A histidine flanked by two methionines marks the strands of the copper chaperone PCu(A)C from Hyphomicrobiales, the target of this 78-residue helical minibinder. Every structure and every verdict on binding here came from computation, and none from experiment.

Target sequence: MGHPACLLAGLPPVFAAEQGVTLSAPWIRLVISSRPAAGYFDLSNDSDEIHQIVGASSPACGTLMLHRSVSQGGTDRMVLVKSVPVAAHGSVSFAPGGYHLMCMSPAPDLKVGNPVPVTLRFGDGGTLSANFPVRGATGK

Starting binder: DDDDDYYYYFYVNYEDLDIEERIEFLIIVYYEYFGDEGKDEAAALIRRLDAEALAEALDRIPAMTREEFMAELRRLAA

Structure prediction before any mutation:
């Protein structure tokens, strides 16, 4: 029996298996239950080596994909991203208006207030998992 | 074109939207949940809401039927 998770109130547990890489501020924005949802988080890389995010998965999503918002001639577009580098001693942010995870075909248990597990996959074969809180349209 | 509207409102930070954009966002969300039924009355009520009421309506709409949501809009717009 591990310690009670009281120390993690406000943050889901993080299951680190990628050396030197820390995930923080995870959340999923769910606005329309029958439409894709967006996942957000920050990563910091305290190691001397570059790391690449190459994919993601969750049982709450039929497919979980890396995407980026791109503004083009007054029109916003979503583009598929094959990998996202995190430089040595650097960081990357997945935030509205930039990078996000796109949760396609949401499962019925993807609901506001019901945290879901998300696993990030890295180019070296490592993974990093966390429970993402699910928030509504306002981000609360 | 509809996908572009979806991405703008659904993938930008809600707190960065101005009041007119929040109004339009809730009208789009109404349509996504309920279609055209009652949309003109809903839009008229939504345009009367302040920022707090818009946020409240947005957070509650996923758990409501159309009739429940219309009653909520009338309450918030009163």
């Amino acid at each position: 029996m591990g310690h009670p998770a009281c120390l993690l109130a406000g943050l889901p547990p993080v299951f680190a298996a990628e050396q030197g890489v820390t995930l923080s501020a995870p959340w999923i924005r769910l606005v329309i239950s029958s439409r894709p949802a967006a996942g957000y988080f920050d990563l910091s890389n305290d190691s001397d080596e570059i790391h690449q995010i190459v994919g993601a998965s969750s049982p709450a999503c039929g497919t979980l994909m890396l995407h980026r918002s791109v503004s083009q001639g007054g029109t916003d577009r979503m583009v598929l991203v094959k990998s996202v580098p995190v430089a040595a001693h650097g960081s990357v942010s997945f935030a509205p208006g930039g990078y996000h995870l796109m949760c396609m075909s949401p499962a019925p248990d993807l609901k506001v207030g019901n945290p879901v597990p998300v696993t990030l996959r890295f180019g070296d074969g490592g993974t990093l998992s966390a429970n993402f809180p699910v928030r509504g349209a306002t981000g609360k | 074109d509809d996908d572009d509207d979806y991405y703008y409102y659904f993938y930008v930070n809600y707190e960065d939207l101005d009041i007119e954009e929040r109004i339009e966002f809730l009208i789009i969300v109404y349509y996504e949940y309920f279609g055209d039924e009652g949309k003109d009355e809903a839009a008229a009520l939504i345009r009367r809401l302040d920022a707090e009421a818009l946020a409240e309506a947005l957070d509650r709409i996923p758990a409501m039927t159309r009739e429940e949501f219309m009653a909520e809009l009338r309450r918030l717009a009163a």

In the starting model, the binder's first helix lay across target M78, H100 and M102. Helix 2 met the target loop from V31 to R35, and helix 4 reached target A137 and T138.

## Round 1: positions 7 and 13

Y7→W + N13→H made predicted binding far weaker. In helix 1, position 7 left target M78 for I32 and R35, while position 13 traded target P96 for G97 and a hydrogen bond to S69. The binder shifted and its Y11 lost target H100, though neither replacement could be blamed individually.

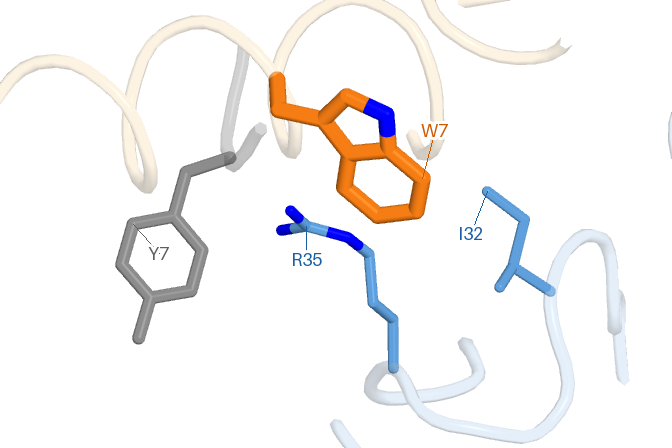
Y7→W beside target I32 and R35, with the old binder laid onto the new pose, the old side chain gray, the new one orange and target residues blue. In every panel, a dashed line is a polar contact in that particular model; the text counts only contacts that most of the models share.

## Round 2: position 16

With D16→K, computed binding went down. Neither side chain at this helix 1 position held a steady contact with the target, so the contacts did not explain the cost of reversing the charge.

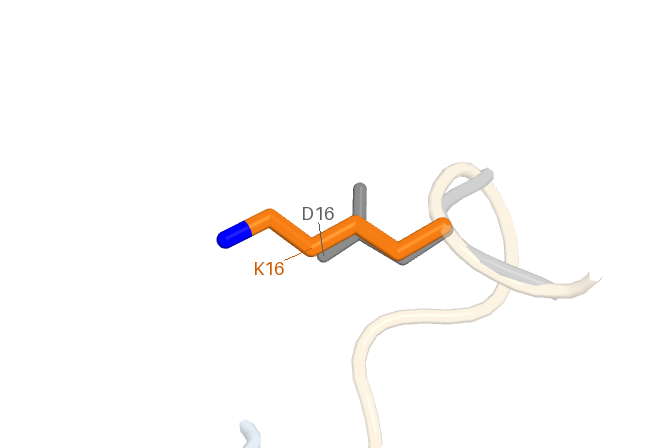
D16→K, with no target residue near enough to draw.

## Round 3: positions 7 and 11

Y7→F + Y11→V was predicted to bind better and became the running best. F7 stayed against target M78. The smaller V11 gave up target A38, H100 and M102 but kept M78 and the backbone hydrogen bond to G97. Binder D3 gained a salt bridge to target R35, and binder Y6 took over target V31 and I32 from F10. Reduced bulk may have let helix 1 settle differently, but the replacements were not tested separately.

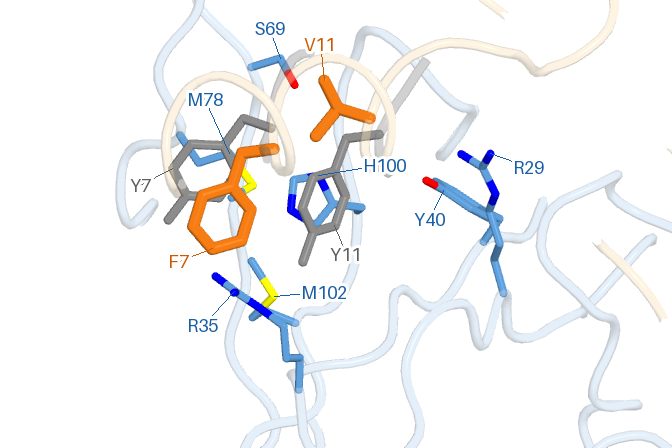
Y7→F + Y11→V among target R29, R35, Y40, M78, H100 and M102.

## Round 4: positions 3 and 58

D3→N + L58→N weakened predicted binding. Neutral N3 lost the salt bridge to target R35, while N58 in helix 4 set a polar amide against the methyl group of target A137. Either could have hurt, and the binder also moved, taking its F7 off target M78.

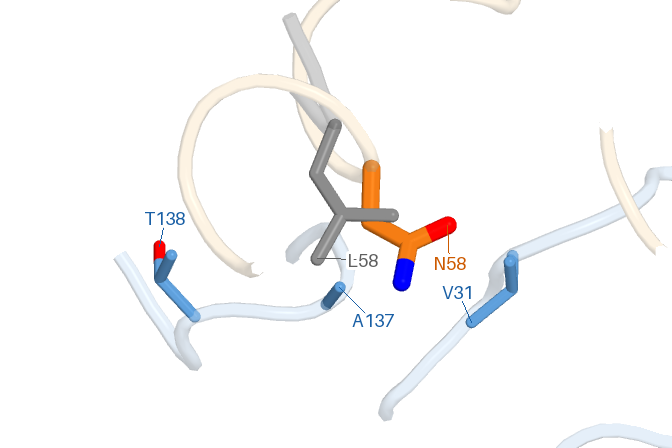
L58→N near target V31, A137 and T138.

## Round 5: positions 12 and 69

After V12→N + F69→A, computed binding fell. Position 12 exchanged a backbone hydrogen bond to target R29 for bonds to Y40 and G97 and contact with H100. The pose changed, breaking the salt bridge from binder D3 to target R35. Position 69, in helix 5, had no lasting target contact in either form.

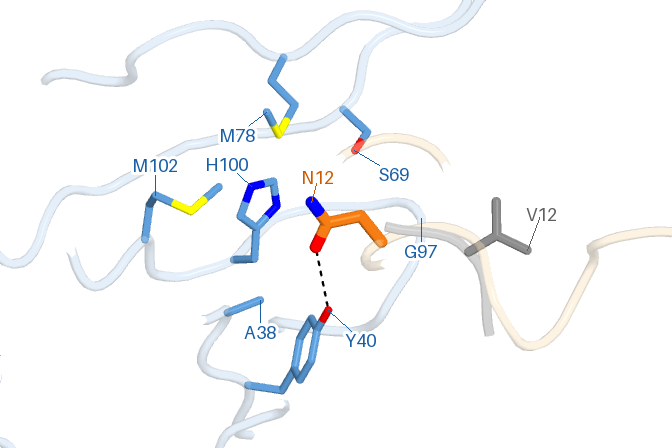
V12→N with target Y40, M78, G97 and H100.

## Round 6: positions 6 and 10

Y6→K + F10→M left predicted binding about the same, and the pair was not kept. Y6 had touched target V31, I32 and R35, and F10 had covered target P36 to A38, M78 and M102. Neither new residue held a steady contact. The repositioned helix may have compensated, as binder D4, F7 and Y8 picked up target R35, I32 and P36 respectively.

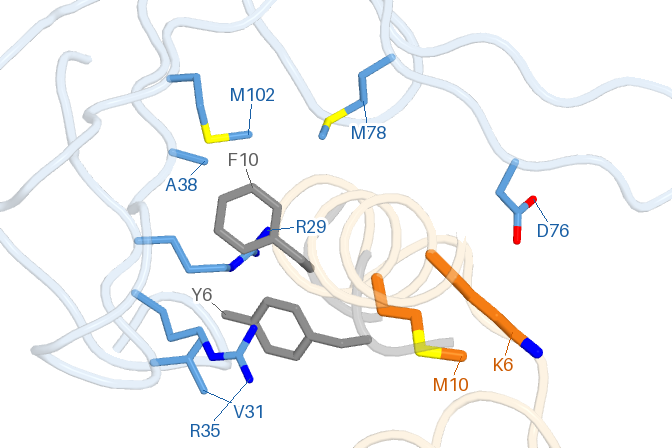
Y6→K + F10→M near target V31, R35, A38, M78 and M102.

## Round 7: position 9

The Y9→I variant was predicted to bind worse. I9 retained the backbone hydrogen bond to target R29 and added nonpolar contact with I32. Over in helix 4, however, binder D59 let go of target T138, a loss that may have outweighed the local gain.

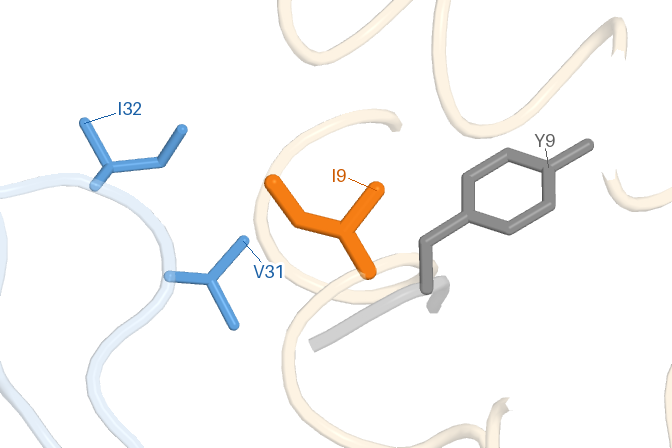
Y9→I beside target V31 and I32.

## Round 8: positions 25 and 32

F25→Y + E32→W sent computed binding sharply down. In helix 2, Y25 hydrogen-bonded to target R29 but no longer rested on V31. W32 still touched target I32 but could not replace the glutamate's salt bridge to R35. Both losses plausibly loosened the hold on this loop.

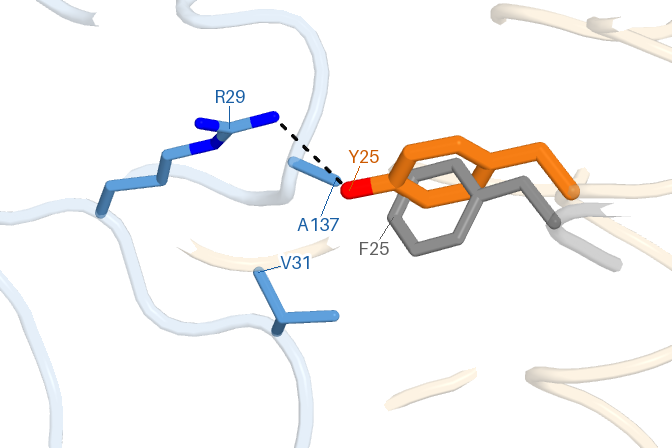
F25→Y with target R29, V31 and A137.

## Round 9: position 12

V12→N on its own gave weaker predicted binding. As in round 5, N12 bonded to target Y40 and G97 instead of R29, and the shifted binder lost contacts from D3 and Y6. This replacement was therefore enough to do harm without F69→A.

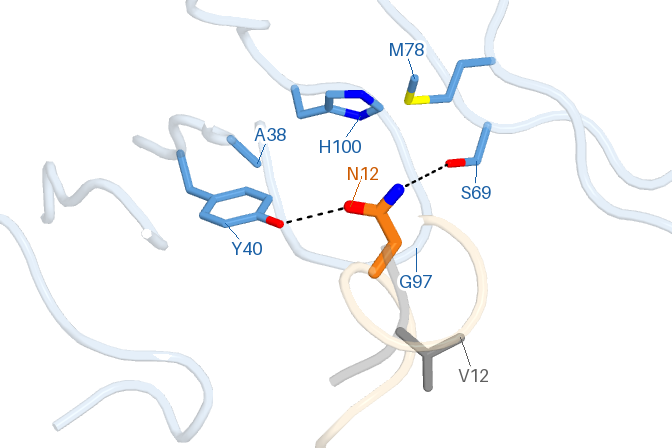
V12→N among target Y40, S69, G97 and H100.

## Round 10: positions 7 and 25

With F7→P + F25→Y, predicted binding was much weaker. P7 lost target M78, and Y25 again lost target V31. Proline lacks a backbone amide hydrogen and may have disturbed helix 1, although its effect could not be separated from the tyrosine's.

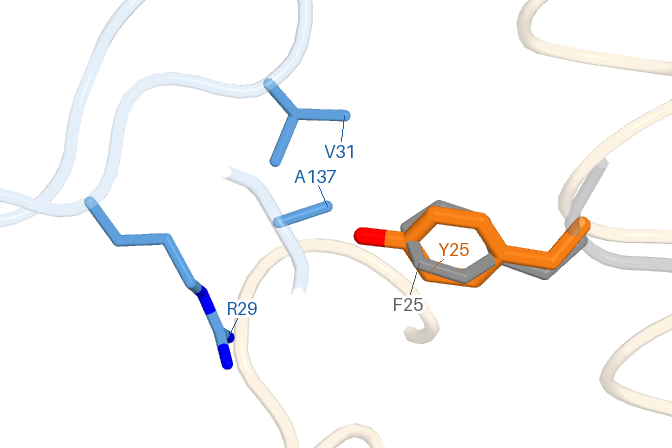
F25→Y near target R29, V31 and A137.

## Round 11: positions 11 and 14

V11→I + Y14→H was predicted to bind far worse. V11 had met target M78 and G97, and Y14 had leaned on target T138. The variant could not be placed reliably on the target, leaving no new contacts to interpret.

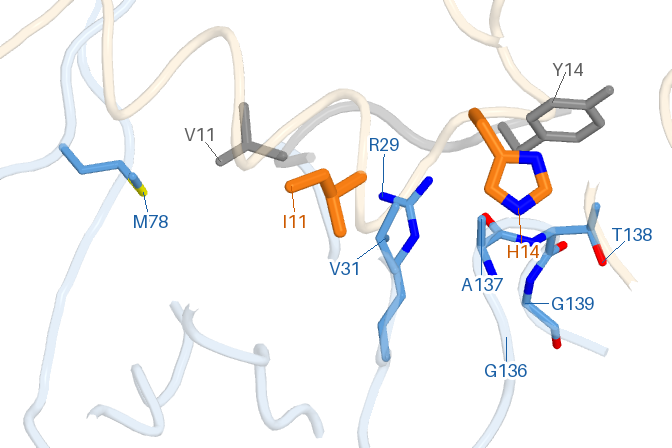
V11→I + Y14→H laid onto the earlier pose, near target R29, M78 and T138.

## Round 12: positions 33 and 59

Y33→W + D59→L lowered computed binding steeply. Y33 had hydrogen-bonded to the target backbone at V31 and S33, and D59 to target T138. No trustworthy model of the new complex emerged, so removal of the bonding hydroxyl and carboxylate was only a plausible cause.

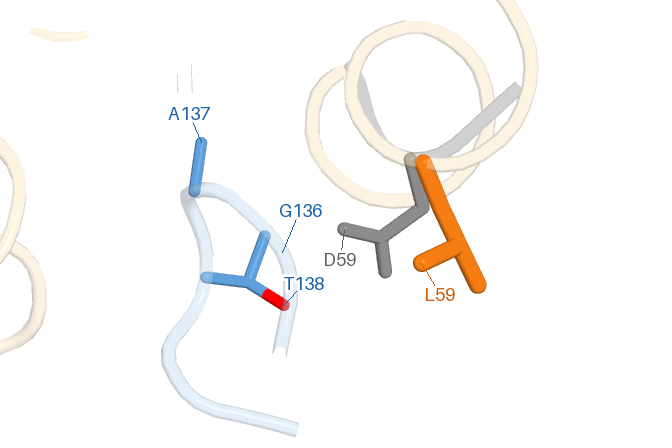
D59→L laid onto the earlier pose, beside target G136, A137 and T138.

## Round 13: positions 25 and 29

Following F25→L + V29→A, predicted binding was weaker. L25 only grazed target V31 and no longer reached A137, while A29 still met target I32. Binder Y33 also lost its bond to the backbone of target V31, suggesting that the smaller side chains supported the loop less well.

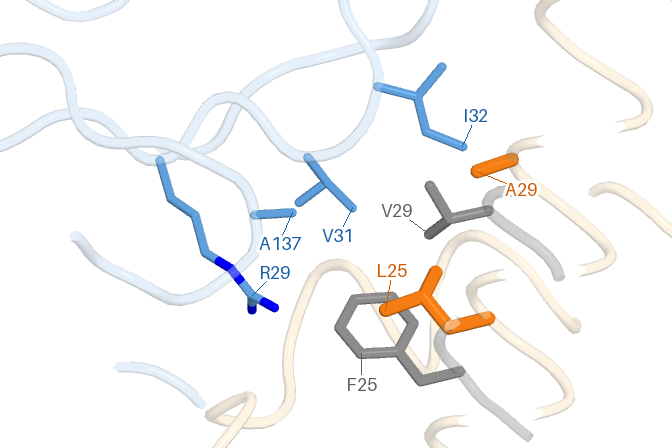
F25→L + V29→A with target R29, V31, I32 and A137.

## Round 14: positions 16 and 55

D16→K + A55→G raised computed binding, and both were carried forward. K16 now brushed target P96 and G97, while G55 in helix 4, like the alanine, hardly met target T138. The larger change was in the pose: binder F7 took over target I32 and R35 as Y6 and D3 lost contacts there, and binder Y8 reached target M78. D16→K alone had hurt in round 2, so its effect may have depended on G55 or on the round 3 replacements.

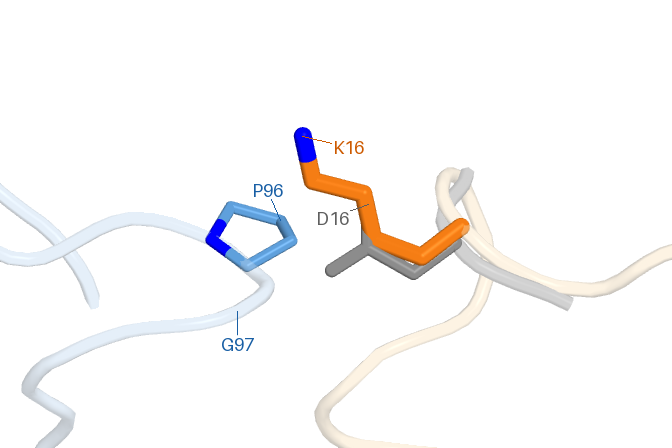
D16→K near target P96 and G97, with the old binder laid onto the new pose.

## Round 15: position 12

V12→N, tried on the new running best, was again predicted to bind worse. V12 now lay against target M78 and H100. N12 formed hydrogen bonds with target Y40, H100 and G97 but lost M78. Those bonds perhaps failed to repay the cost of taking an amide out of water.

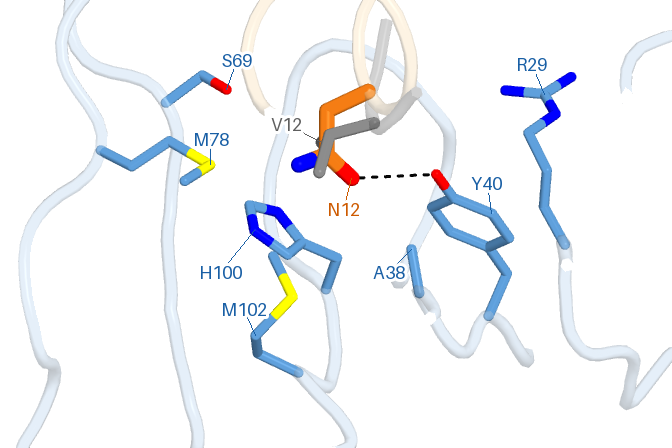
V12→N beside target Y40, M78, H100 and M102.

## Round 16: position 14

Y14→F left computed binding essentially unchanged, and the running best kept its tyrosine. F14 preserved the contacts with target A137 and T138 and added R29, which suggested that the hydroxyl contributed little.

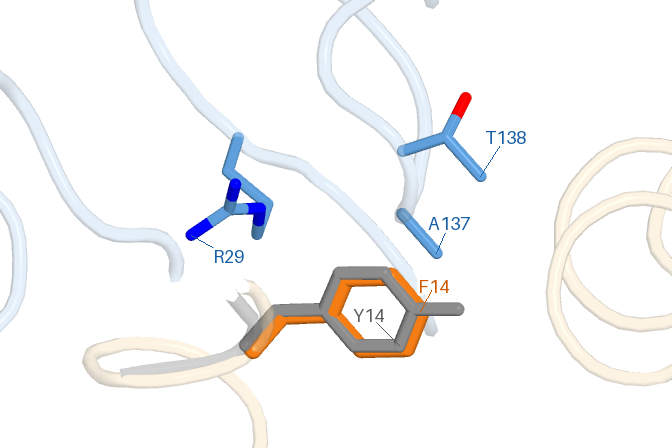
Y14→F with target R29, A137 and T138.

## Round 17: position 11

With V11→M, predicted binding was stronger, giving a new running best. M11 kept the valine's contacts with target R29 and V31 and extended to A37 and A38. Its long, flexible side chain probably filled this nonpolar patch better, enough to offset binder Y8 losing target H100 and M102.

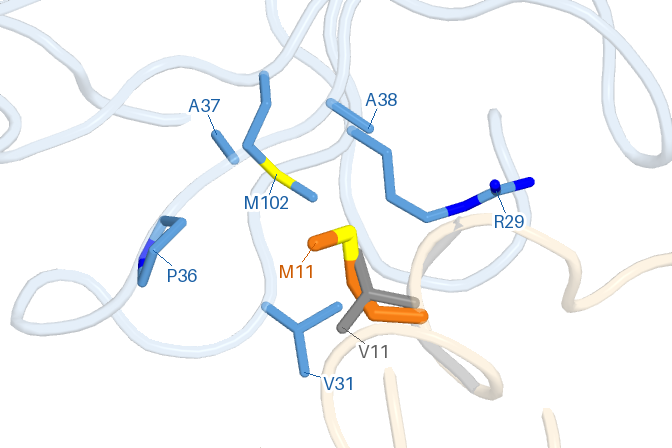
V11→M among target R29, V31, A37 and A38.

## Round 18: positions 8 and 14

Y8→F + Y14→D made predicted binding far weaker. F8 added target M78 and M102 to its contact with P36, and D14 left target T138 for a salt bridge with R29. Meanwhile binder E15 lost its own bridge to that arginine, and binder V12 and N13 lost hydrogen bonds to target Y40 and G97. The new acid may have competed with E15, but it was never tested alone.

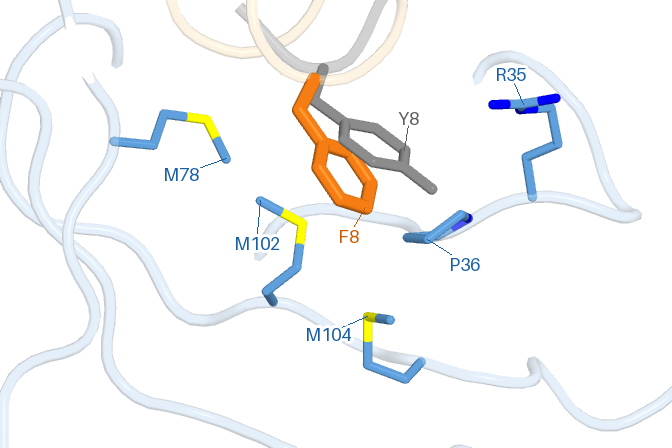
Y8→F near target P36, M78 and M102.

## The overall best design

The round 17 design was the best overall. It carried Y7→F + Y11→M + D16→K + A55→G and was predicted to bind far better than the start, with a confidently modelled interface.

Final binder: DDDDDYFYYFMVNYEKLDIEERIEFLIIVYYEYFGDEGKDEAAALIRRLDAEALGEALDRIPAMTREEFMAELRRLAA

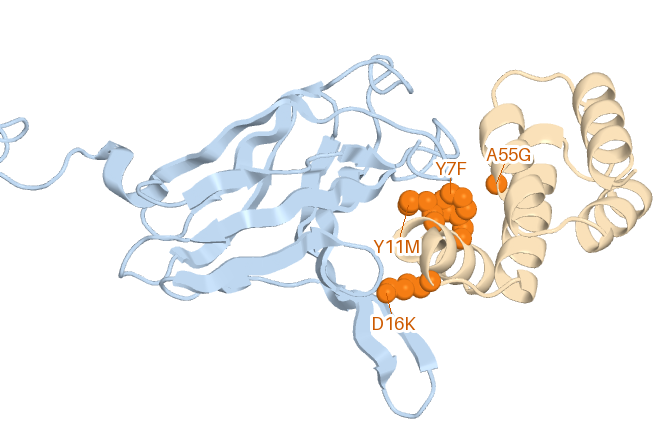
The final complex, with the target pale blue, the binder pale orange and side chains that differ from the start as orange spheres.

## What this target wants

Along binder helix 1, the predictions favored a flexible nonpolar methionine at 11, reaching target V31, A37 and A38, and a compact valine at 12 against target M78 and H100. Either tyrosine or phenylalanine served at 14, beside target T138. Polar contacts surrounded these, with binder N13 bonding to target S69 and G97 and binder E15 pairing with target R29. Binder K16 was favored only in the design that also introduced G55.

At the target loop from V31 to R35, the favored design offered nonpolar bulk from F7, F25 and V29, an acid at 32 for target R35, and a tyrosine at 33 to bond to the loop's backbone. At target A137 and T138, it kept nonpolar L58 and hydrogen-bonding D59.

The predictions disfavored asparagine at binder position 12 and isoleucine at 9. On the less direct evidence of paired replacements, they also argued against proline or tryptophan at 7, histidine or aspartate at 14, tyrosine or leucine at 25, and removing the polar groups at 32, 33 and 59. New hydrogen bonds and salt bridges often failed to improve predicted binding when they displaced existing contacts.